The site on this target, a DUF4440 domain-containing protein from Hyphomicrobiales, posed a problem of mixed chemistry. Its strands presented the hydrophobic side chains F112, M119 and W126, while charged and polar groups such as R71, D116, D122 and N147 lay on the same surface. A binder had to cover the nonpolar patch without stripping water from polar groups and leaving them unpartnered.

Target sequence: MYRRTAGLFLFTTLILATLPAAAQSDDTVRDRIEALHGNAEGFAEPFRRLADAMRDGDAVRIAELCDYPLRVNANGESYDVQTAEDFVNNFDALLMQETRDAIAAQSYGALFVNSDGVMLADGAVWMSAVCDDDDCSTSHWAVIGINN

Starting design, a 72-residue minibinder: MNVPEAPFDFGGVKGKYFQEGDLVYIRAVKESDVPEEEALILLELVIRRLLKRYPGLRPEEIVVEMYDEDDD

Modelled complex:
């Protein structure tokens, strides 16, 4: 059983070893998105629109940037939100003010990028390039998960 | 300090955290095709979120339990 020892040891060492350079430039982030996912040029506008919509608390604009079904973790529960209408109708329960504020404050140069997507606000929101067809010949960036 | 139970989904690593007694447990399942190194990075981020959200929580009070999806 690795529980206590692994948890304690992993915390200190992994934090130092796994963080991207904190002073990374916008160019560094763009290059990582392109290398791991492609379509880095197509990410910037959805990211900006999301940050603006979060700042404004605009449920409709946020809902338009999501992919459905959307996994939302809120209030100790997991939800699969099926439509933008359902998201808008349940906005205050699905997206906490603290989460909105954290996303609105996210800078491009501080984004976490890995093989699973682009993570905002230390895991509060995950964005991914969602295929537009079965062959994934084109894609668009959308929010695929929310962790309040 | 009281850490309420909450789920999380960090791509290839998902689960929940909860407090039991004096300790906070992170119980997570790693998808089989996710490298262990990447899963540990994602779990470190979960730990950082907990420590930020609950300032009285100390790192040594967190217990991580990670299981492979195939073992479930």
């Amino acid at each position: 059983m690795y529980r206590r020892t692994a948890g304690l040891f992993l915390f200190t060492t992994l934090i130092l070893a796994t963080l991207p350079a904190a002073a990374q430039s916008d160019d560094t982030v763009r290059d990582r998105i392109e290398a791991l996912h492609g379509n880095a040029e197509g990410f910037a506008e959805p990211f900006r629109r999301l940050a603006d919509a979060m700042r404004d608390g605009d449920a409709v604009r946020i809902a338009e940037l999501c992919d459905y079904p959307l996994r939302v973790n809120a209030n100790g529960e997991s939800y699969d939100v099926q439509t933008a209408e359902d998201f808008v109708n349940n906005f205050d329960a699905l997206l906490m003010q603290e989460t909105r504020d954290a996303i609105a404050a996210q800078s491009y140069g501080a984004l976490f990028v890995n093989s699973d997507g682009v993570m905002l606000a230390d895991g509060a929101v995950w964005m991914s390039a969602v295929c537009d067809d079965d062959d994934c010949s084109t894609s668009h960036w959308a929010v695929i998960g929310i962790n309040n | 300090m009281n850490v309420p139970e909450a789920p999380f989904d960090f791509g290839g690593v998902k689960g929940k955290y909860f407090q039991e007694g004096d300790l906070v447990y992170i119980r997570a399942v790693k998808e089989s095709d996710v490298p262990e190194e990447e899963a540990l990075i994602l779990l470190e981020l979960v730990i950082r979120r907990l420590l930020k959200r609950y300032p009285g929580l100390r790192p040594e009070e967190i217990v991580v339990e990670m299981y492979d999806e195939d073992d479930d």

Nothing was measured in the laboratory; the structures and the effect of every substitution were computational predictions. The starting binder met the target through its first strand, the adjoining loop and helix 1. Each variant was made from, and compared with, the best design up to that point, called the current lead.

## Variant 1: L51->F

The substitution L51->F, in binder helix 1, left predicted binding essentially unchanged. Neither leucine nor the larger phenylalanine made a consistent contact with the target, so the added ring had no evident partner, although the pose shifted. The starting design remained the current lead.

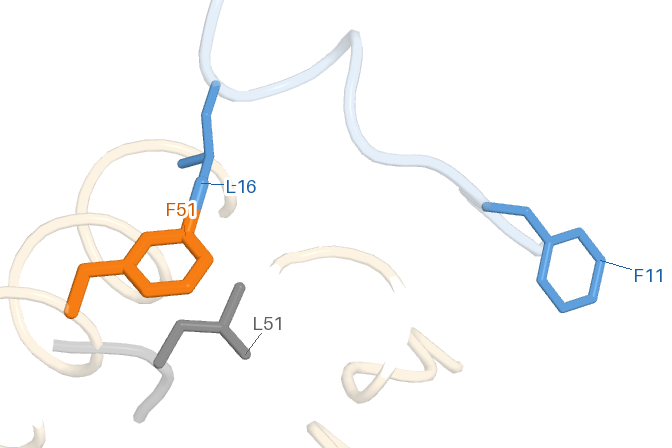
Close-up of L51->F, with the old side chain in gray, the new one in orange and target residues F11 and L16 in blue. Dashes in these pictures mark polar contacts in a single prediction; the discussion ignores those that don't recur across predictions.

## Variant 2: F10->R and R48->M

Together, F10->R in the loop after strand 1 and R48->M in helix 1 were predicted to weaken binding, and neither was kept. Binder F10 had rested against target M119, G123, W126 and N147, whereas binder R48 had no regular partner. The variant could not be placed reliably on the target, so its contacts were unknown. Putting a charge into a largely nonpolar site was a plausible cause, but the two substitutions were not separated.

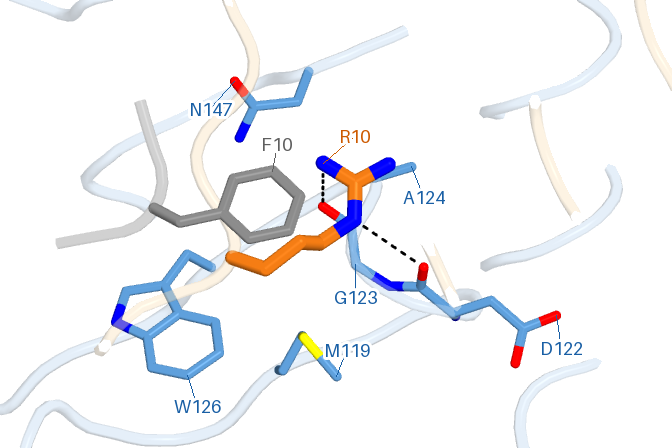
F10->R beside target M119, D122, G123, A124, W126 and N147.

## Variant 3: F10->Y and M66->L

The variant combining F10->Y with M66->L, in strand 4, ranked far higher and became the current lead. Tyrosine preserved the packing against target M119, G123 and N147, exchanged W126 for D122, and hydrogen-bonded to the D122 backbone. In the shifted pose, binder L45 also reached target D122. Binder M66 had only grazed target Y2, and leucine there made no lasting contact. A ring bearing a hydroxyl seemed well suited to this partly polar site, although the gain belonged to the pair.

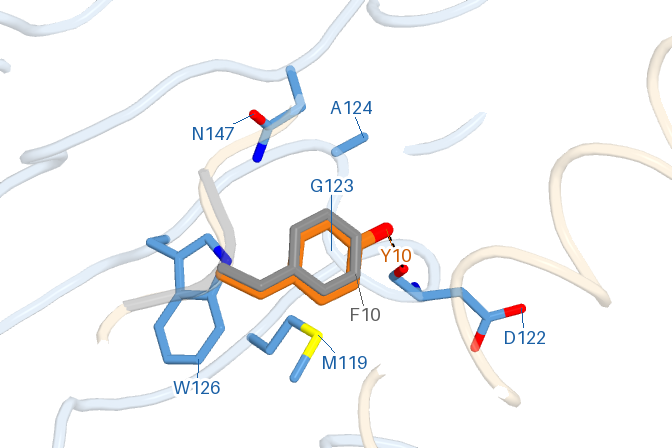
F10->Y among target M119, D122, G123, A124, W126 and N147.

## Variant 4: P59->E

P59->E made no appreciable difference in silico and was not carried forward. This binder loop proline had no stable contact, and glutamate only brushed target L8 and T12, neither of which offered a complementary charge.

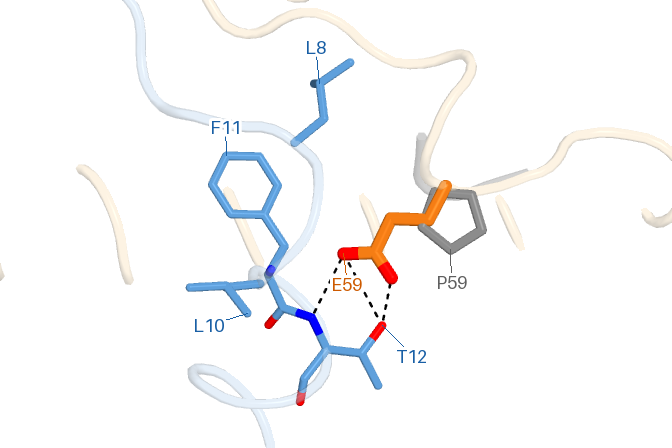
P59->E near target L8, L10, F11 and T12.

## Variant 5: E65->Q

With E65->Q in strand 4, the design ranked level with the current lead, which was retained. The pose moved, but neither the acid nor its neutral amide engaged the target steadily, suggesting that this charge mattered little at that stage.

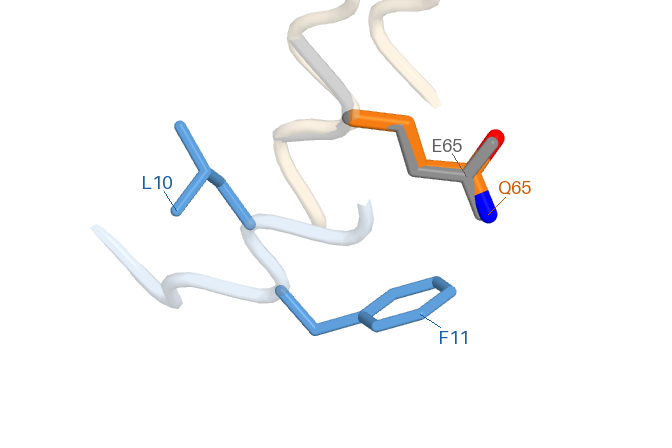
E65->Q near target L10 and F11, with the old binder overlaid on the new pose.

## Variant 6: Y10->M

Predicted binding was weaker after Y10->M, so tyrosine stayed. Methionine packed against target M119, G123 and W126 but lost N147 and D122, including the hydrogen bond to the D122 backbone. Elsewhere, binder R49 left target A124 and binder I47 reached target L10. This single substitution isolated position 10 and implied that a flexible hydrophobic chain could not replace the combination of ring and hydroxyl.

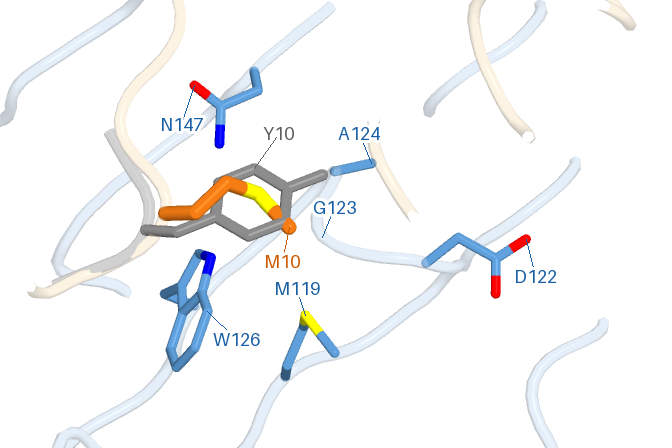
Y10->M with target M119, D122, G123, A124, W126 and N147.

## Variant 7: D72->V

D72->V, at the binder's C-terminus, was predicted to strengthen binding and entered the current lead. Neither aspartate nor valine held a contact with the target, so the contacts did not explain the gain. The pose shifted, and removing a charge from the acidic tail may have acted indirectly.

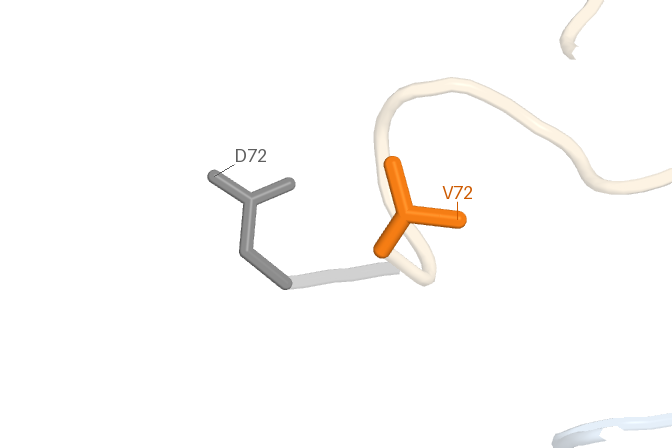
D72->V, with no target residue close enough to be drawn.

## Variant 8: G12->S

The G12->S variant outperformed the current lead in silico and replaced it. Glycine in this binder loop had only skimmed target D116, whereas serine hydrogen-bonded to it through both backbone and side chain. A small hydroxyl donor close to the main chain is a natural partner for a carboxylate, which probably accounted for the gain. The pose also shifted, bringing binder V63 against target M1.

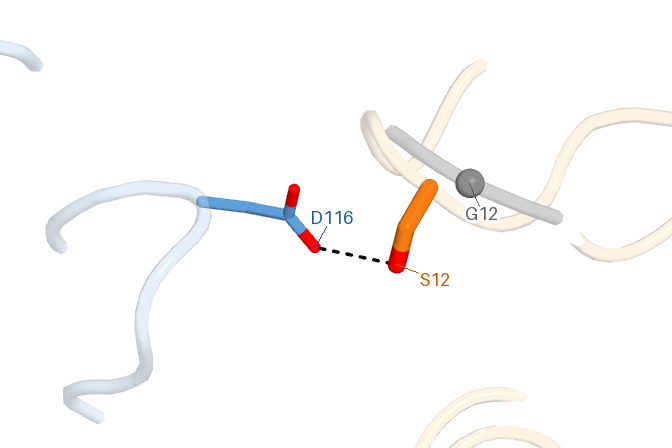
G12->S beside target D116.

## Variant 9: R49->L and I62->D

Combining R49->L in helix 1 with I62->D in strand 4 gave a design expected to be a far weaker binder, and it was set aside. Binder R49 had lain against target D122, A124 and N147 and hydrogen-bonded to the backbone of N147 and N148. Leucine, shorter and without side-chain donors, made only marginal contact with target A121, D122 and N147.

As the pose shifted, binder Y10 lost its packing with target M119 and D122, and binder L45 also left D122. Aspartate at position 62 grazed the nonpolar target F9, where isoleucine had made no steady contact. Loss of the arginine network seemed the likelier cause, though the new charge could have contributed.

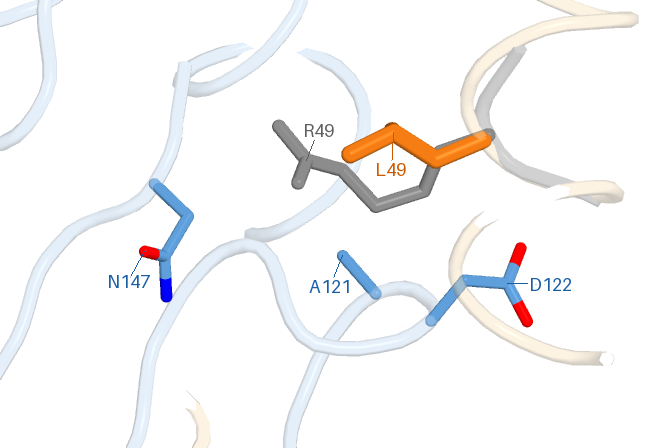
R49->L near target A121, D122 and N147, with the old binder overlaid on the new pose.

## Variant 10: I62->M

I62->M was predicted neither to strengthen nor to weaken binding and was not adopted. Neither hydrophobic side chain had a consistent partner. In the altered pose, binder E36 met target Y2 while binder V63 parted from target M1, with no evident net effect.

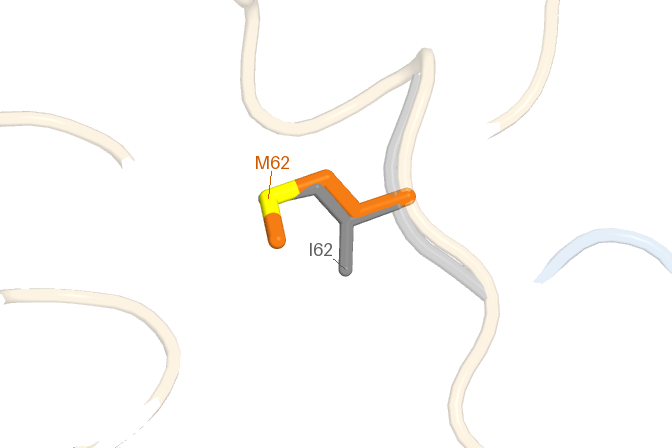
I62->M, with the old binder overlaid on the new pose and no target residue near enough to draw.

## Variant 11: E61->D

Shortening a binder loop acid by E61->D left the ranking about the same and the current lead in place. The charge was conserved, and neither residue engaged the target reliably. A shift in pose brought binder E44 against target I15 and separated binder V63 from target M1.

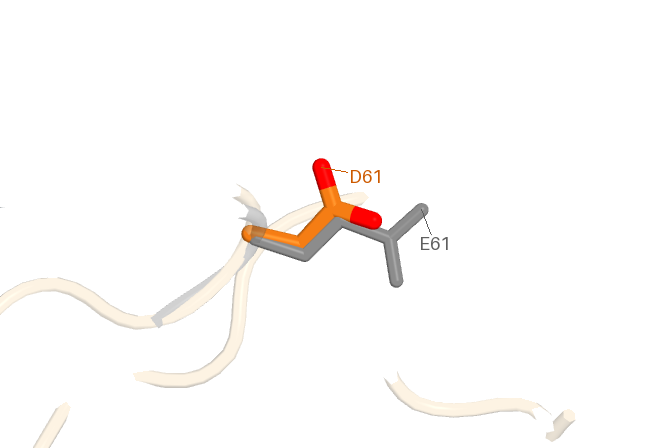
E61->D, with the old binder superposed on the new pose and no target residue within drawing range.

## Variant 12: P7->Y

The strand 1 substitution P7->Y performed on a par with the current lead in silico, and proline was kept. Both residues lay against target N73, G76 and E77, so the larger ring found no additional partner. The pose changed, and packing of binder R49 on target N147 and of binder V63 on target M1 lapsed without apparent cost.

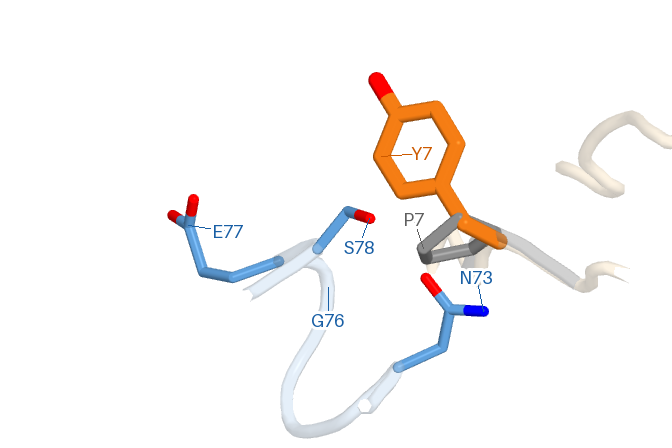
P7->Y near target N73, G76, E77 and S78, with the old binder overlaid on the new pose.

## Variant 13: P7->E and E60->R

The pair P7->E and E60->R underperformed in silico and was dropped. Glutamate gave up proline's packing for glancing contacts with target N73, S78 and N147, perhaps because an acid was poorly suited near target E77. Binder loop residue E60 had brushed target M1, and arginine there found no stable partner. The shifted pose lost the same binder R49 and V63 contacts as in variant 12, so those losses alone were an unlikely explanation. Either substitution could have been responsible.

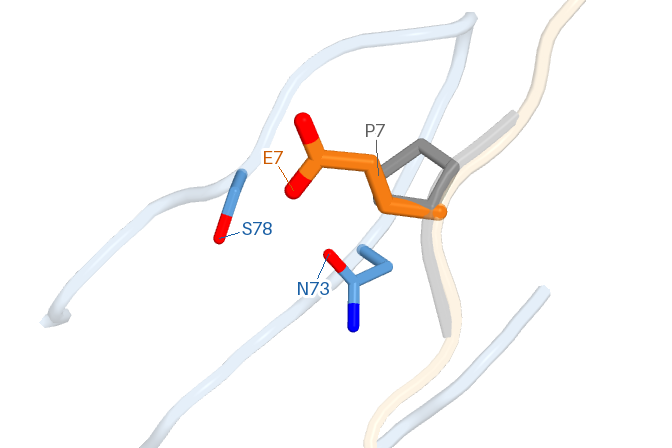
P7->E near target N73 and S78, with the old binder superposed on the new pose.

## Variant 14: S12->N

S12->N was predicted to weaken binding, and serine was retained. Asparagine still hydrogen-bonded to target D116, but the backbone hydrogen bond disappeared. With the change in pose, binder L42 also left target W126, and binder V63 left target M1. Taken with the glycine result, this suggested that the position favored a donor short enough to let the backbone bond as well.

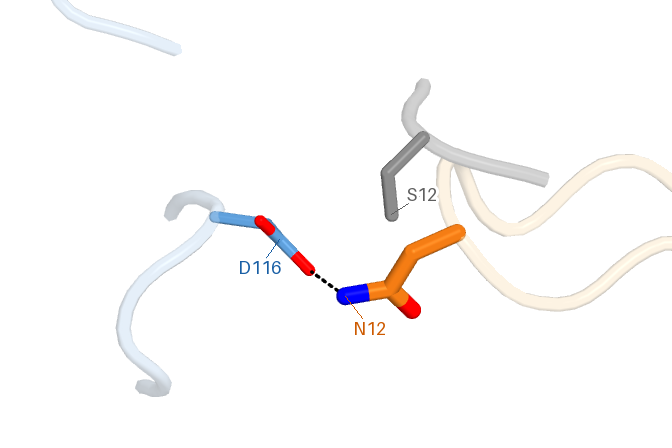
S12->N beside target D116.

## Variant 15: E5->T

Predicted binding was much the same after E5->T, which was not kept. Both residues, in the binder's N-terminal loop, only skimmed target G76, consistent with a peripheral position. The pose shifted and binder V63 again lost target M1.

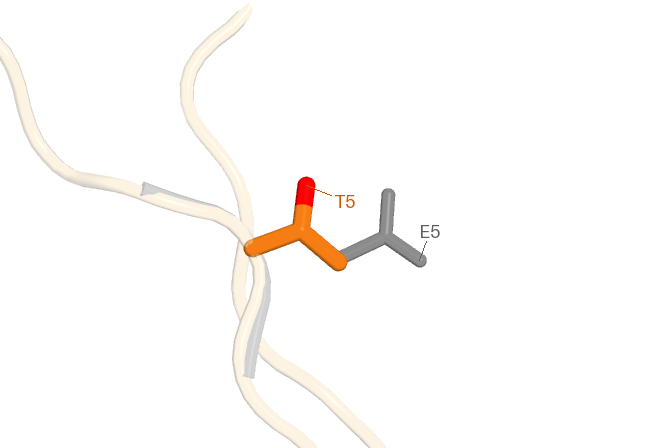
E5->T, with the old binder overlaid on the new pose and no target residue close enough to show.

## Variant 16: P59->Y

The P59->Y variant ranked alongside the current lead and did not displace it. Despite a change in pose, tyrosine made only slight contact with target T12, where proline had no firm partner. Like glutamate before it, the aromatic residue appeared to add little to this loop.

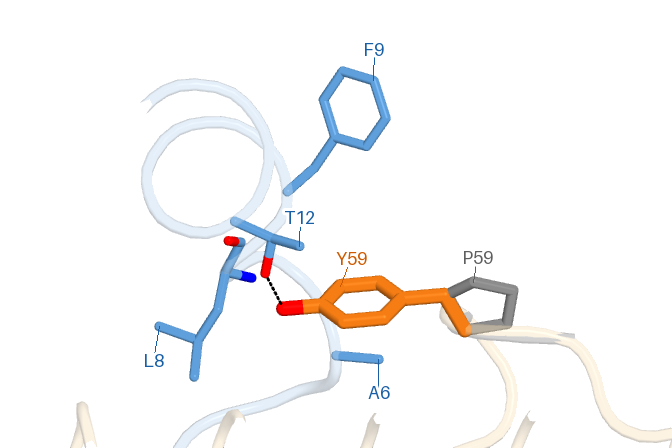
P59->Y near target A6, L8, F9 and T12, with the old binder overlaid on the new pose.

## Variant 17: I41->E and E61->F

I41->E in helix 1 and the loop substitution E61->F together left predicted binding about unchanged, and neither was adopted. Binder I41 had packed against target F112, which glutamate scarcely reached, while position 61 remained without a steady partner. The pose shifted and binder V63 lost target M1. The isoleucine contact may have been dispensable, although compensation between the substitutions could not be excluded.

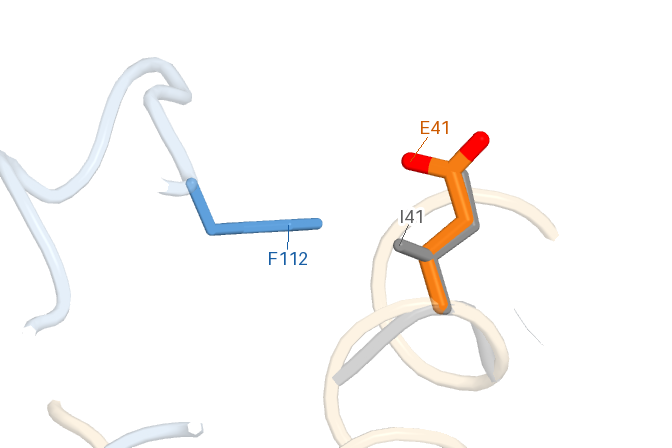
I41->E beside target F112, with the old binder superposed on the new pose.

## Variant 18: L45->F

With L45->F in helix 1, the design was expected to be a stronger binder and became the current lead. Phenylalanine kept leucine's partners, target F112, M119 and D122, and its broad ring may have fitted the aromatic and sulfur-containing side chains more closely. The pose also shifted: binder L42 left target F112, and binder Y67 replaced V63 against target M1.

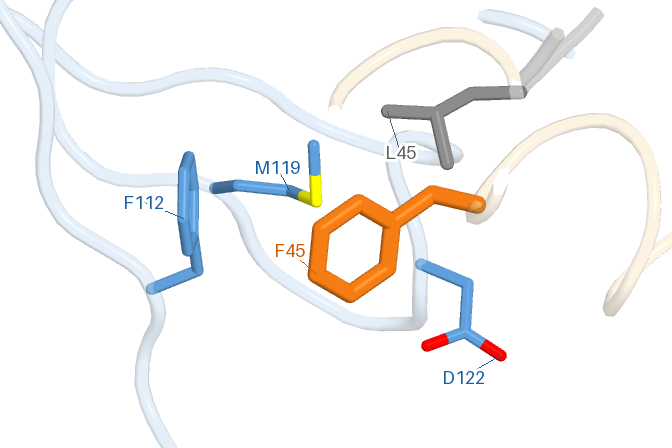
L45->F with target F112, M119 and D122.

## What the target favored

Variant 18 was the best design overall and ranked far higher than the start. It carried F10->Y, G12->S, L45->F, M66->L and D72->V.

Final sequence: MNVPEAPFDYGSVKGKYFQEGDLVYIRAVKESDVPEEEALILLEFVIRRLLKRYPGLRPEEIVVELYDEDDV

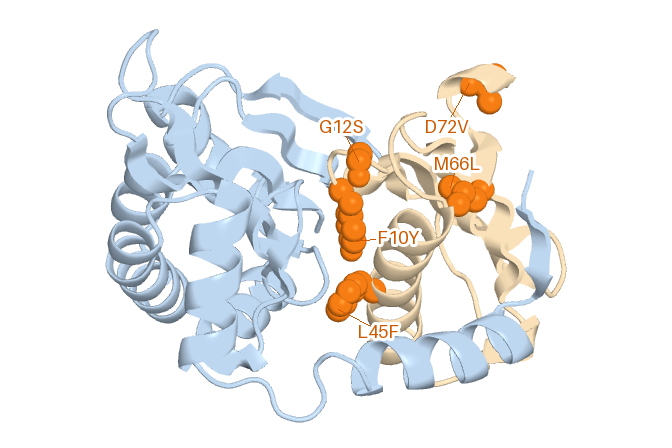
The final complex, with the target in pale blue, the binder in pale orange and side chains that differ from the start as orange spheres.

In this confidently predicted interface, binder Y10, I41, L42 and F45 covered the target patch of F112, M119 and W126. Binder D9, K52, R53 and E65 formed salt bridges with target R71, D122, E98 and R3, respectively. Binder P59, I62, V64 and L66 made main-chain hydrogen bonds with target G7, A6, R4 and Y2, although no variant isolated the value of this pairing.

The predictions favored aromatic packing around target M119, bordered by closely fitted hydrogen bonds. On the binder, that meant tyrosine at position 10 to combine a ring with a bond to the target D122 backbone, phenylalanine at 45 against target F112, and a short donor, serine, at 12 for target D116. They also preferred valine to aspartate at 72, for reasons the contacts did not reveal. Paired substitutions argued more tentatively for keeping a long donor, arginine, at 49 and an uncharged packing residue at 7.

The predictions disfavored methionine at binder position 10 and asparagine at 12, along with variants that placed a charge at 7 or 10 or removed the arginine at 49. Single substitutions at 5, 51, 59, 61, 62 and 65, which had little target contact when varied, brought no predicted benefit.